User: How can an antibody grip a site that mixes exposed hydrophobic side chains with charged ones, spread over strands, loops and a helix? The target is a DUF6894 domain-containing protein from Hyphomicrobiales.

Target sequence: MTHYFIDTFDGMLDVRDGIGAEFASYDRACAEARRAVRDMIRDYTDDGGSRPISVSVRNRDGKTVYALRLDLSESFDRDD

Starting antibody Fv: VH: QVQLVQSGAEVKKPGASVKVSCKASGYYFKYLKIHWVRQAPGQGLEWMGTISVLLDRTNYAQKFQGRVSMTRDTSTSTVYMELSSLRYEDTAVYYCARPAVVGPNPNFGSLQNAIGYWGQGTLVTVSS VL: QSVLTQPASVSGSPGQSITISCTGTSSDIGNSDDVSWYQQHPGKAPKLMIYEVSKRPSGVSSRFSGSKSGNTASLTISGLQAEDEADYYCFSIDKNFQLVFGGGTKLTVL

Model: It has to cover nonpolar surface while giving partners to the polar groups it buries. Here, VH loops meet the target's Leu13, Val15 and Ile19 and form salt bridges with its Asp17, Glu32 and Asp43. Numbering is sequential along each chain. All structures and binding outcomes here are model predictions, not measurements.

User: With that design as the template, what does VL Phe97Leu do?

Model: It brings a large predicted loss. The phenylalanine rests against the target's His3, Phe5, Ile19 and Arg60, whereas the leucine variant cannot be placed reliably. That patch may need a broad, flat ring.

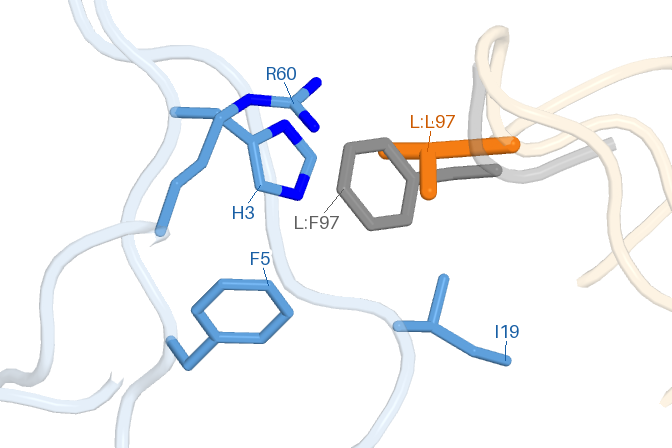
VL Phe97Leu near target His3, Phe5, Ile19 and Arg60, with the old side chain gray, the new orange and the target blue. Only one of the repeated predictions is pictured each time, with dashes for its possible hydrogen bonds; only those that persist from model to model count as bonds in the text.

User: What about VH His35Ser, Phe108Leu and Ser110Tyr with VL Phe97Tyr?

Model: The predicted effect is positive, and this becomes the template. VL Tyr97 keeps a ring against the target's His3, Phe5 and Ile19. VH Leu108 adds target Phe9 to its Met12 contact, VH Tyr110 lies against target Asp14 where serine made a hydrogen bond, and VH Ser35 gives up a marginal contact. No single mutation can be credited.

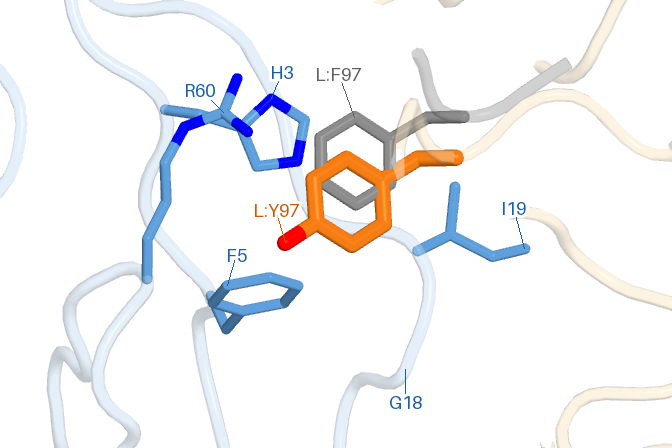
VL Phe97Tyr beside target His3, Phe5, Ile19 and Arg60.

User: How do VH Tyr31Arg, Gly109Leu, Tyr110Trp and Leu111Lys fare together?

Model: Predicted affinity decreases sharply. VH Arg31 gains a salt bridge to target Asp10, but VH Lys111 loses leucine's packing on target Leu13 and Val15. Backbone bonding to the target strand passes from VH positions 109 and 111 to Trp110. Lost nonpolar contact may outweigh the new charge pair.

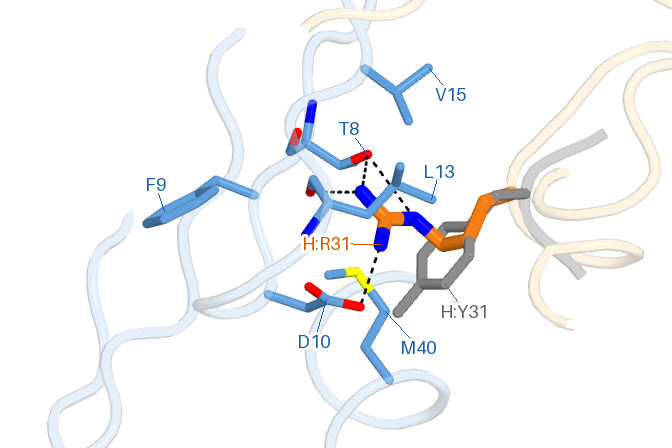
VH Tyr31Arg near target Thr8, Asp10, Leu13, Val15 and Met40.

User: And VH Gly109Ile alone?

Model: It is predicted to boost binding and joins the template. Glycine offers only backbone hydrogen bonds, to the target's Met12 and Asp14. Isoleucine bonds to Asp14 and Arg16 instead, and packs against Leu13 and Val15. Its beta-branched side chain favors an extended backbone, so it plausibly supports strand pairing while covering nonpolar surface.

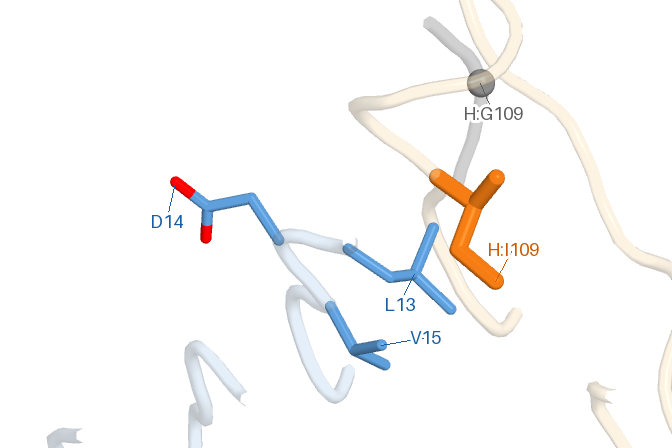
VH Gly109Ile by target Leu13, Asp14 and Val15, with the old binder overlaid on the new pose.

User: What follows from VH Lys33Met, Gln112Phe and Ala114Gln with VL Tyr97Lys?

Model: A large predicted loss, with no dependable binding pose. The template's VH Lys33 pairs with target Asp17, and its VL Tyr97 contacts target His3, Glu22 and Arg60. The other replaced residues only graze target Ile19. Removing the salt bridge or the ring could be responsible.

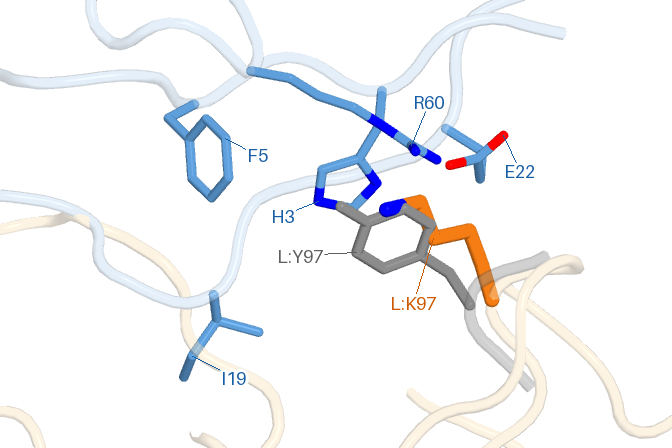
VL Tyr97Lys near target His3, Glu22 and Arg60, with the variant overlaid on the earlier pose.

User: How about VH Leu54Glu, Leu55Phe, Tyr110Phe and Leu111Met?

Model: That set is far inferior by the score. VH positions 110 and 111 keep their contacts. However, VH Glu54 trades packing on target Ala36 for a backbone hydrogen bond to Arg35, and VH Phe55 moves from target Phe23 to Ile6 and Glu32. A charge at a nonpolar spot on the helix is one possible cost.

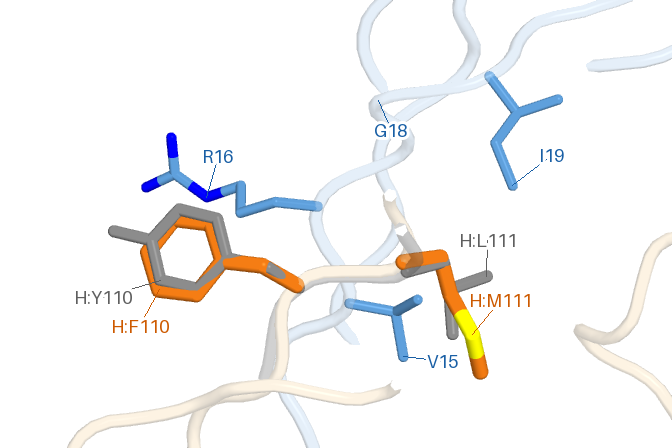
VH Leu111Met and Tyr110Phe along target Val15, Arg16, Gly18 and Ile19.

User: What happens with VH Asn107Gly, Leu108Thr, Tyr110Val and Leu111Pro?

Model: The predicted effect is negative. VH Gly107 and Thr108 largely let go of target Asp14. VH Pro111, which has no amide hydrogen to donate, loses leucine's backbone bonds to target Arg16 and Gly18 and its packing on Val15. VH Val110 picks up backbone bonds to the strand, apparently without compensating.

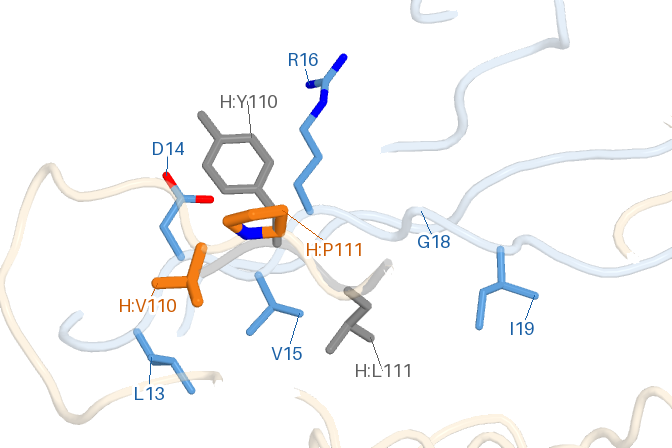
VH Leu111Pro and Tyr110Val along the target stretch from Leu13 to Ile19.

User: What does VH Gln112Lys do?

Model: Predicted affinity increases, so the template now carries it. Both side chains only brush target Ile19, so direct contact does not explain the gain. Elsewhere, VH Leu111 reaches target Ile19, VH Leu108 meets target Arg16, and VH Lys33 bonds to the target's Gly20 backbone, while VH Tyr27 loses its bond to target Asp10. The effect may be indirect.

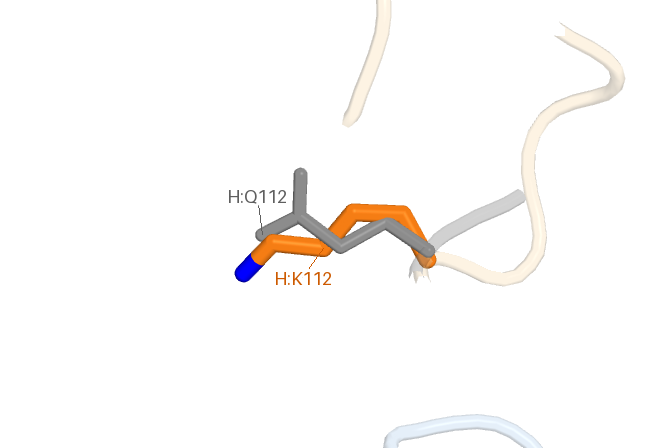
VH Gln112Lys, with no target residue close enough to be drawn.

User: And VH Tyr110Glu?

Model: The predicted effect is about neutral, and the template keeps tyrosine. Glutamate lies against target Arg16 as the ring does, with no salt bridge appearing. An aromatic side chain seems dispensable here.

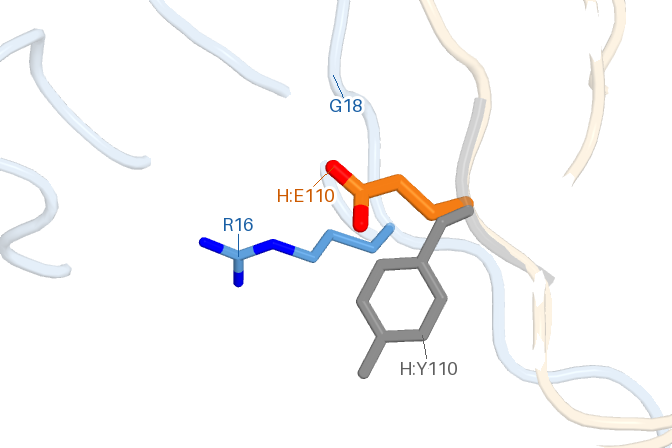
VH Tyr110Glu beside target Arg16 and Gly18.

User: How does VH Ile109Thr compare?

Model: It is predicted to diminish binding. Packing on target Leu13 and Val15 disappears, the pose shifts, and the backbone bonds return to target Met12 and Asp14, as with glycine. Threonine is also beta-branched, so branching alone seems insufficient without isoleucine's nonpolar bulk.

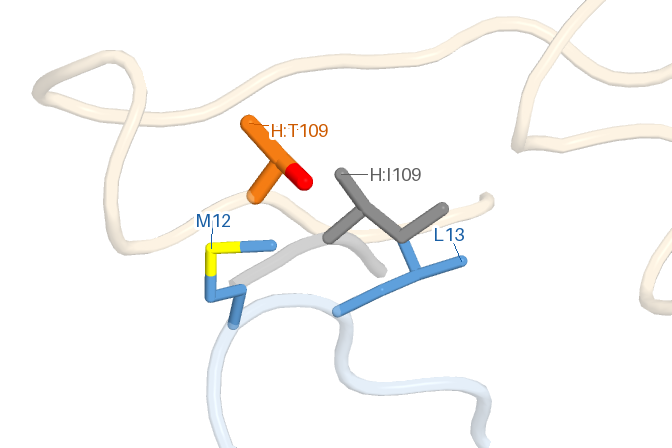
VH Ile109Thr near target Met12 and Leu13, with the old binder overlaid on the new pose.

User: What of VH Leu54Ile, Ile109Arg, Tyr110Leu and Asn113Gly?

Model: The predicted effect is strongly negative. VH Ile54 still touches target Ala36 and adds Met40, but the pose moves. VH Arg109 loses the packing on target Leu13 and Val15, VH Leu110 slides from target Arg16 to Asp14, and VH Gly113 lacks asparagine's bond to the target's Gly18 backbone. Several strand contacts go together, so the cause is uncertain.

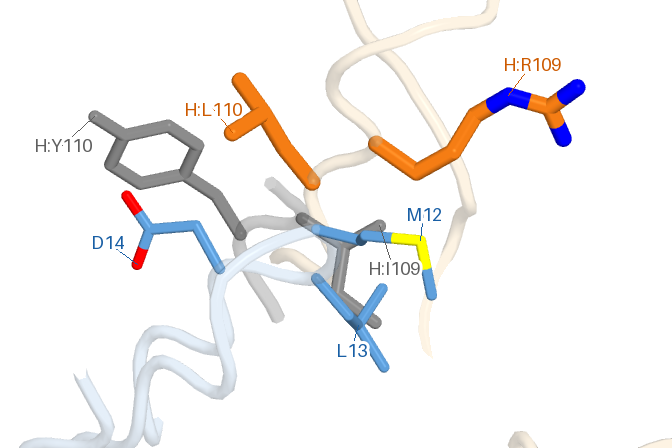
VH Ile109Arg and Tyr110Leu by target Met12, Leu13 and Asp14, with the old binder overlaid on the new pose.

User: What does VH Tyr31Trp change?

Model: Predicted affinity decreases. Tyrosine hydrogen-bonds to target Asp10 while packing on Asp10, Leu13 and Val15. Tryptophan reaches Met40 but loses that bond and the Leu13 contact. Tyrosine's ring and hydroxyl appear better matched to this partly polar surface.

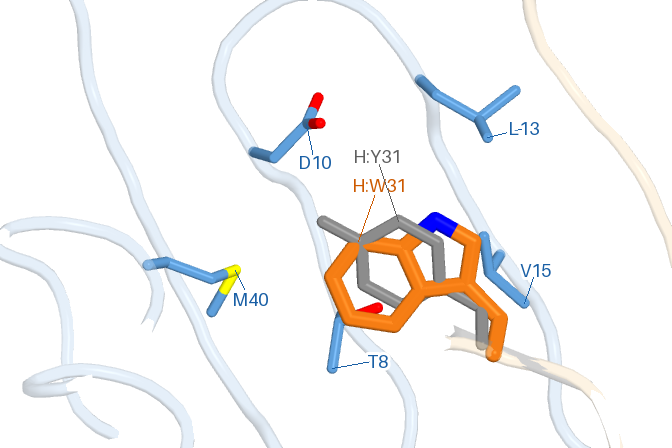
VH Tyr31Trp among target Thr8, Asp10, Leu13, Val15 and Met40.

User: And VH Tyr28His, Tyr31Leu, Leu54Asn and Tyr110Phe?

Model: Together they give a large predicted loss, with a shifted pose. VH His28 stays on target Leu13, but VH Leu31 cannot hydrogen-bond to target Asp10, VH Asn54 leaves target Ala36, and VH Phe110 only skims target Arg16. The changes at 31 and 54 are plausible contributors, though neither is isolated.

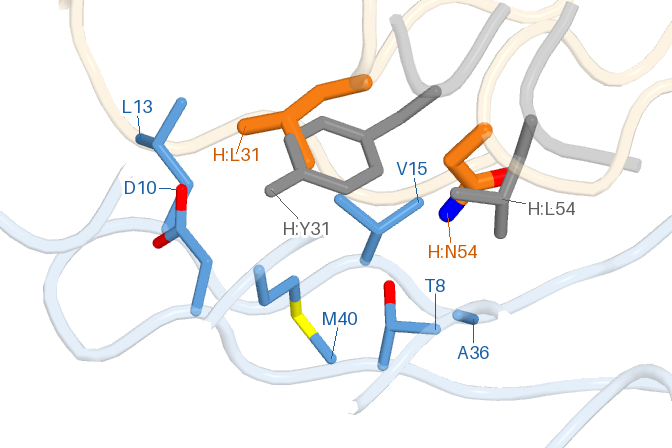
VH Tyr31Leu and Leu54Asn near target Asp10, Leu13, Val15 and Ala36.

User: What about VH Leu111Asn by itself?

Model: It is predicted to diminish binding greatly. Asparagine preserves the backbone bonds to target Arg16 and Gly18 but loses leucine's packing on Val15 and Ile19. Neighboring VH Asn113 also loses its bond to target Gly18. The side chains are similar in size, which suggests that hydrophobic character matters here.

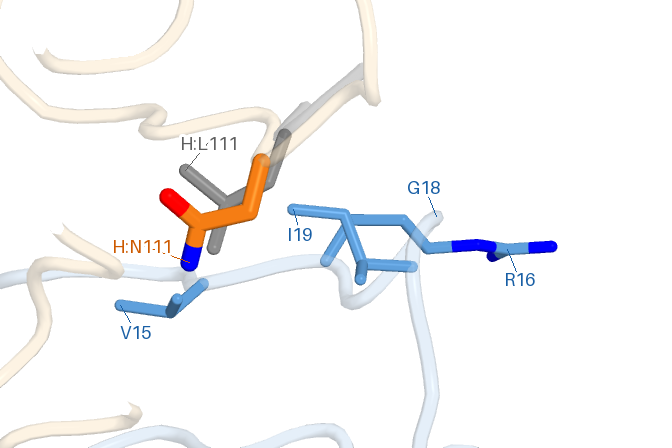
VH Leu111Asn beside target Val15, Arg16, Gly18 and Ile19.

User: How do VH Tyr28Ile, Tyr31Leu, Ile109Met and Asn113Glu fare?

Model: The variant is inferior by the score, and its pose shifts. VH Ile28 retains target Leu13, but VH Leu31 lacks the hydrogen bond to target Asp10. VH Met109, although nonpolar, does not reproduce isoleucine's packing, hinting that shape matters too. VH Glu113 keeps the bond to target Gly18 but sits near Asp17, where like charges may repel.

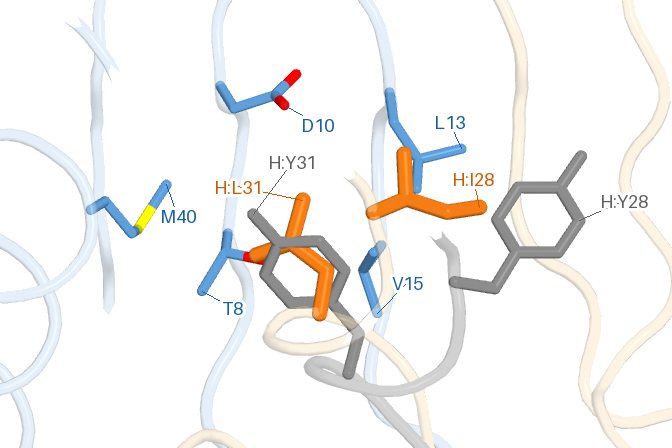
VH Tyr31Leu and Tyr28Ile near target Asp10, Leu13, Val15 and Met40.

User: And VH Arg57Tyr?

Model: Predicted affinity is essentially unchanged, so arginine stays. Tyrosine gives up the salt bridge to target Glu32 and the packing on Phe23, yet keeps a hydrogen bond to the Glu22 backbone and lies against Ala21 and Glu22. The new packing may offset the lost charge pair.

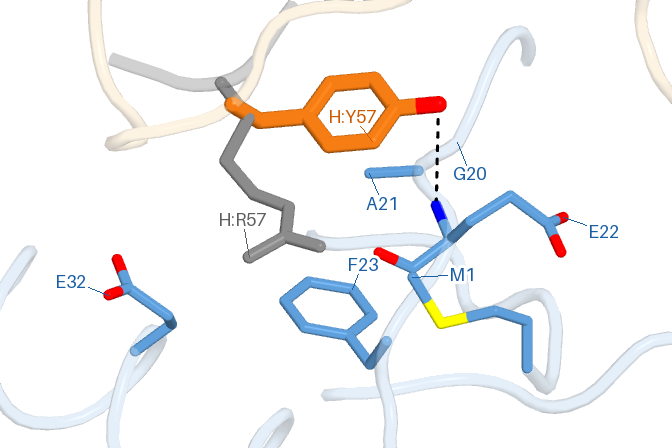
VH Arg57Tyr near target Ala21, Glu22, Phe23 and Glu32.

User: Which design is best overall?

Model: It is the template carrying VH His35Ser, Phe108Leu, Gly109Ile, Ser110Tyr and Gln112Lys with VL Phe97Tyr. It shows a large predicted gain over the start, and its interface is modelled with confidence.

Final sequence: VH: QVQLVQSGAEVKKPGASVKVSCKASGYYFKYLKISWVRQAPGQGLEWMGTISVLLDRTNYAQKFQGRVSMTRDTSTSTVYMELSSLRYEDTAVYYCARPAVVGPNPNLIYLKNAIGYWGQGTLVTVSS VL: QSVLTQPASVSGSPGQSITISCTGTSSDIGNSDDVSWYQQHPGKAPKLMIYEVSKRPSGVSSRFSGSKSGNTASLTISGLQAEDEADYYCFSIDKNYQLVFGGGTKLTVL

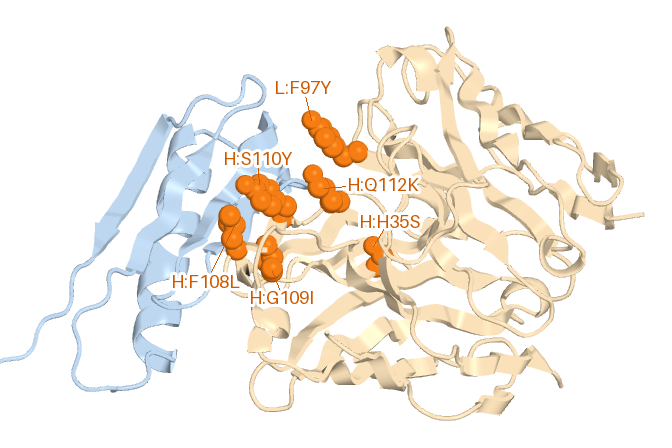
The final complex, with the target pale blue, the binder pale orange and side chains that differ from the start as orange spheres.

User: So what does this target want from a binder?

Model: The predictions favor a VH loop that pairs its backbone with the target's Asp14, Arg16 and Gly18 while covering Leu13, Val15 and Ile19. Isoleucine at VH 109 and leucine at VH 111 supply that cover. Around them, the predictions favor tyrosine at VH 31, bonded to target Asp10, and an aromatic ring at VL 97, against target His3. Lysine at VH 112 is also favored, for unclear reasons.

The best design also keeps VH Lys33 against target Asp17, VH Leu54 against target Ala36 and VH Asn113 against target Gly18, though these are only varied in combinations. There is latitude for glutamate at VH 110 and tyrosine at VH 57.

The predictions argue against polar side chains at VH 109 or 111, tryptophan at VH 31 and removing the ring at VL 97. More tentatively, they discourage proline in the paired strand and an acidic residue beside target Asp17.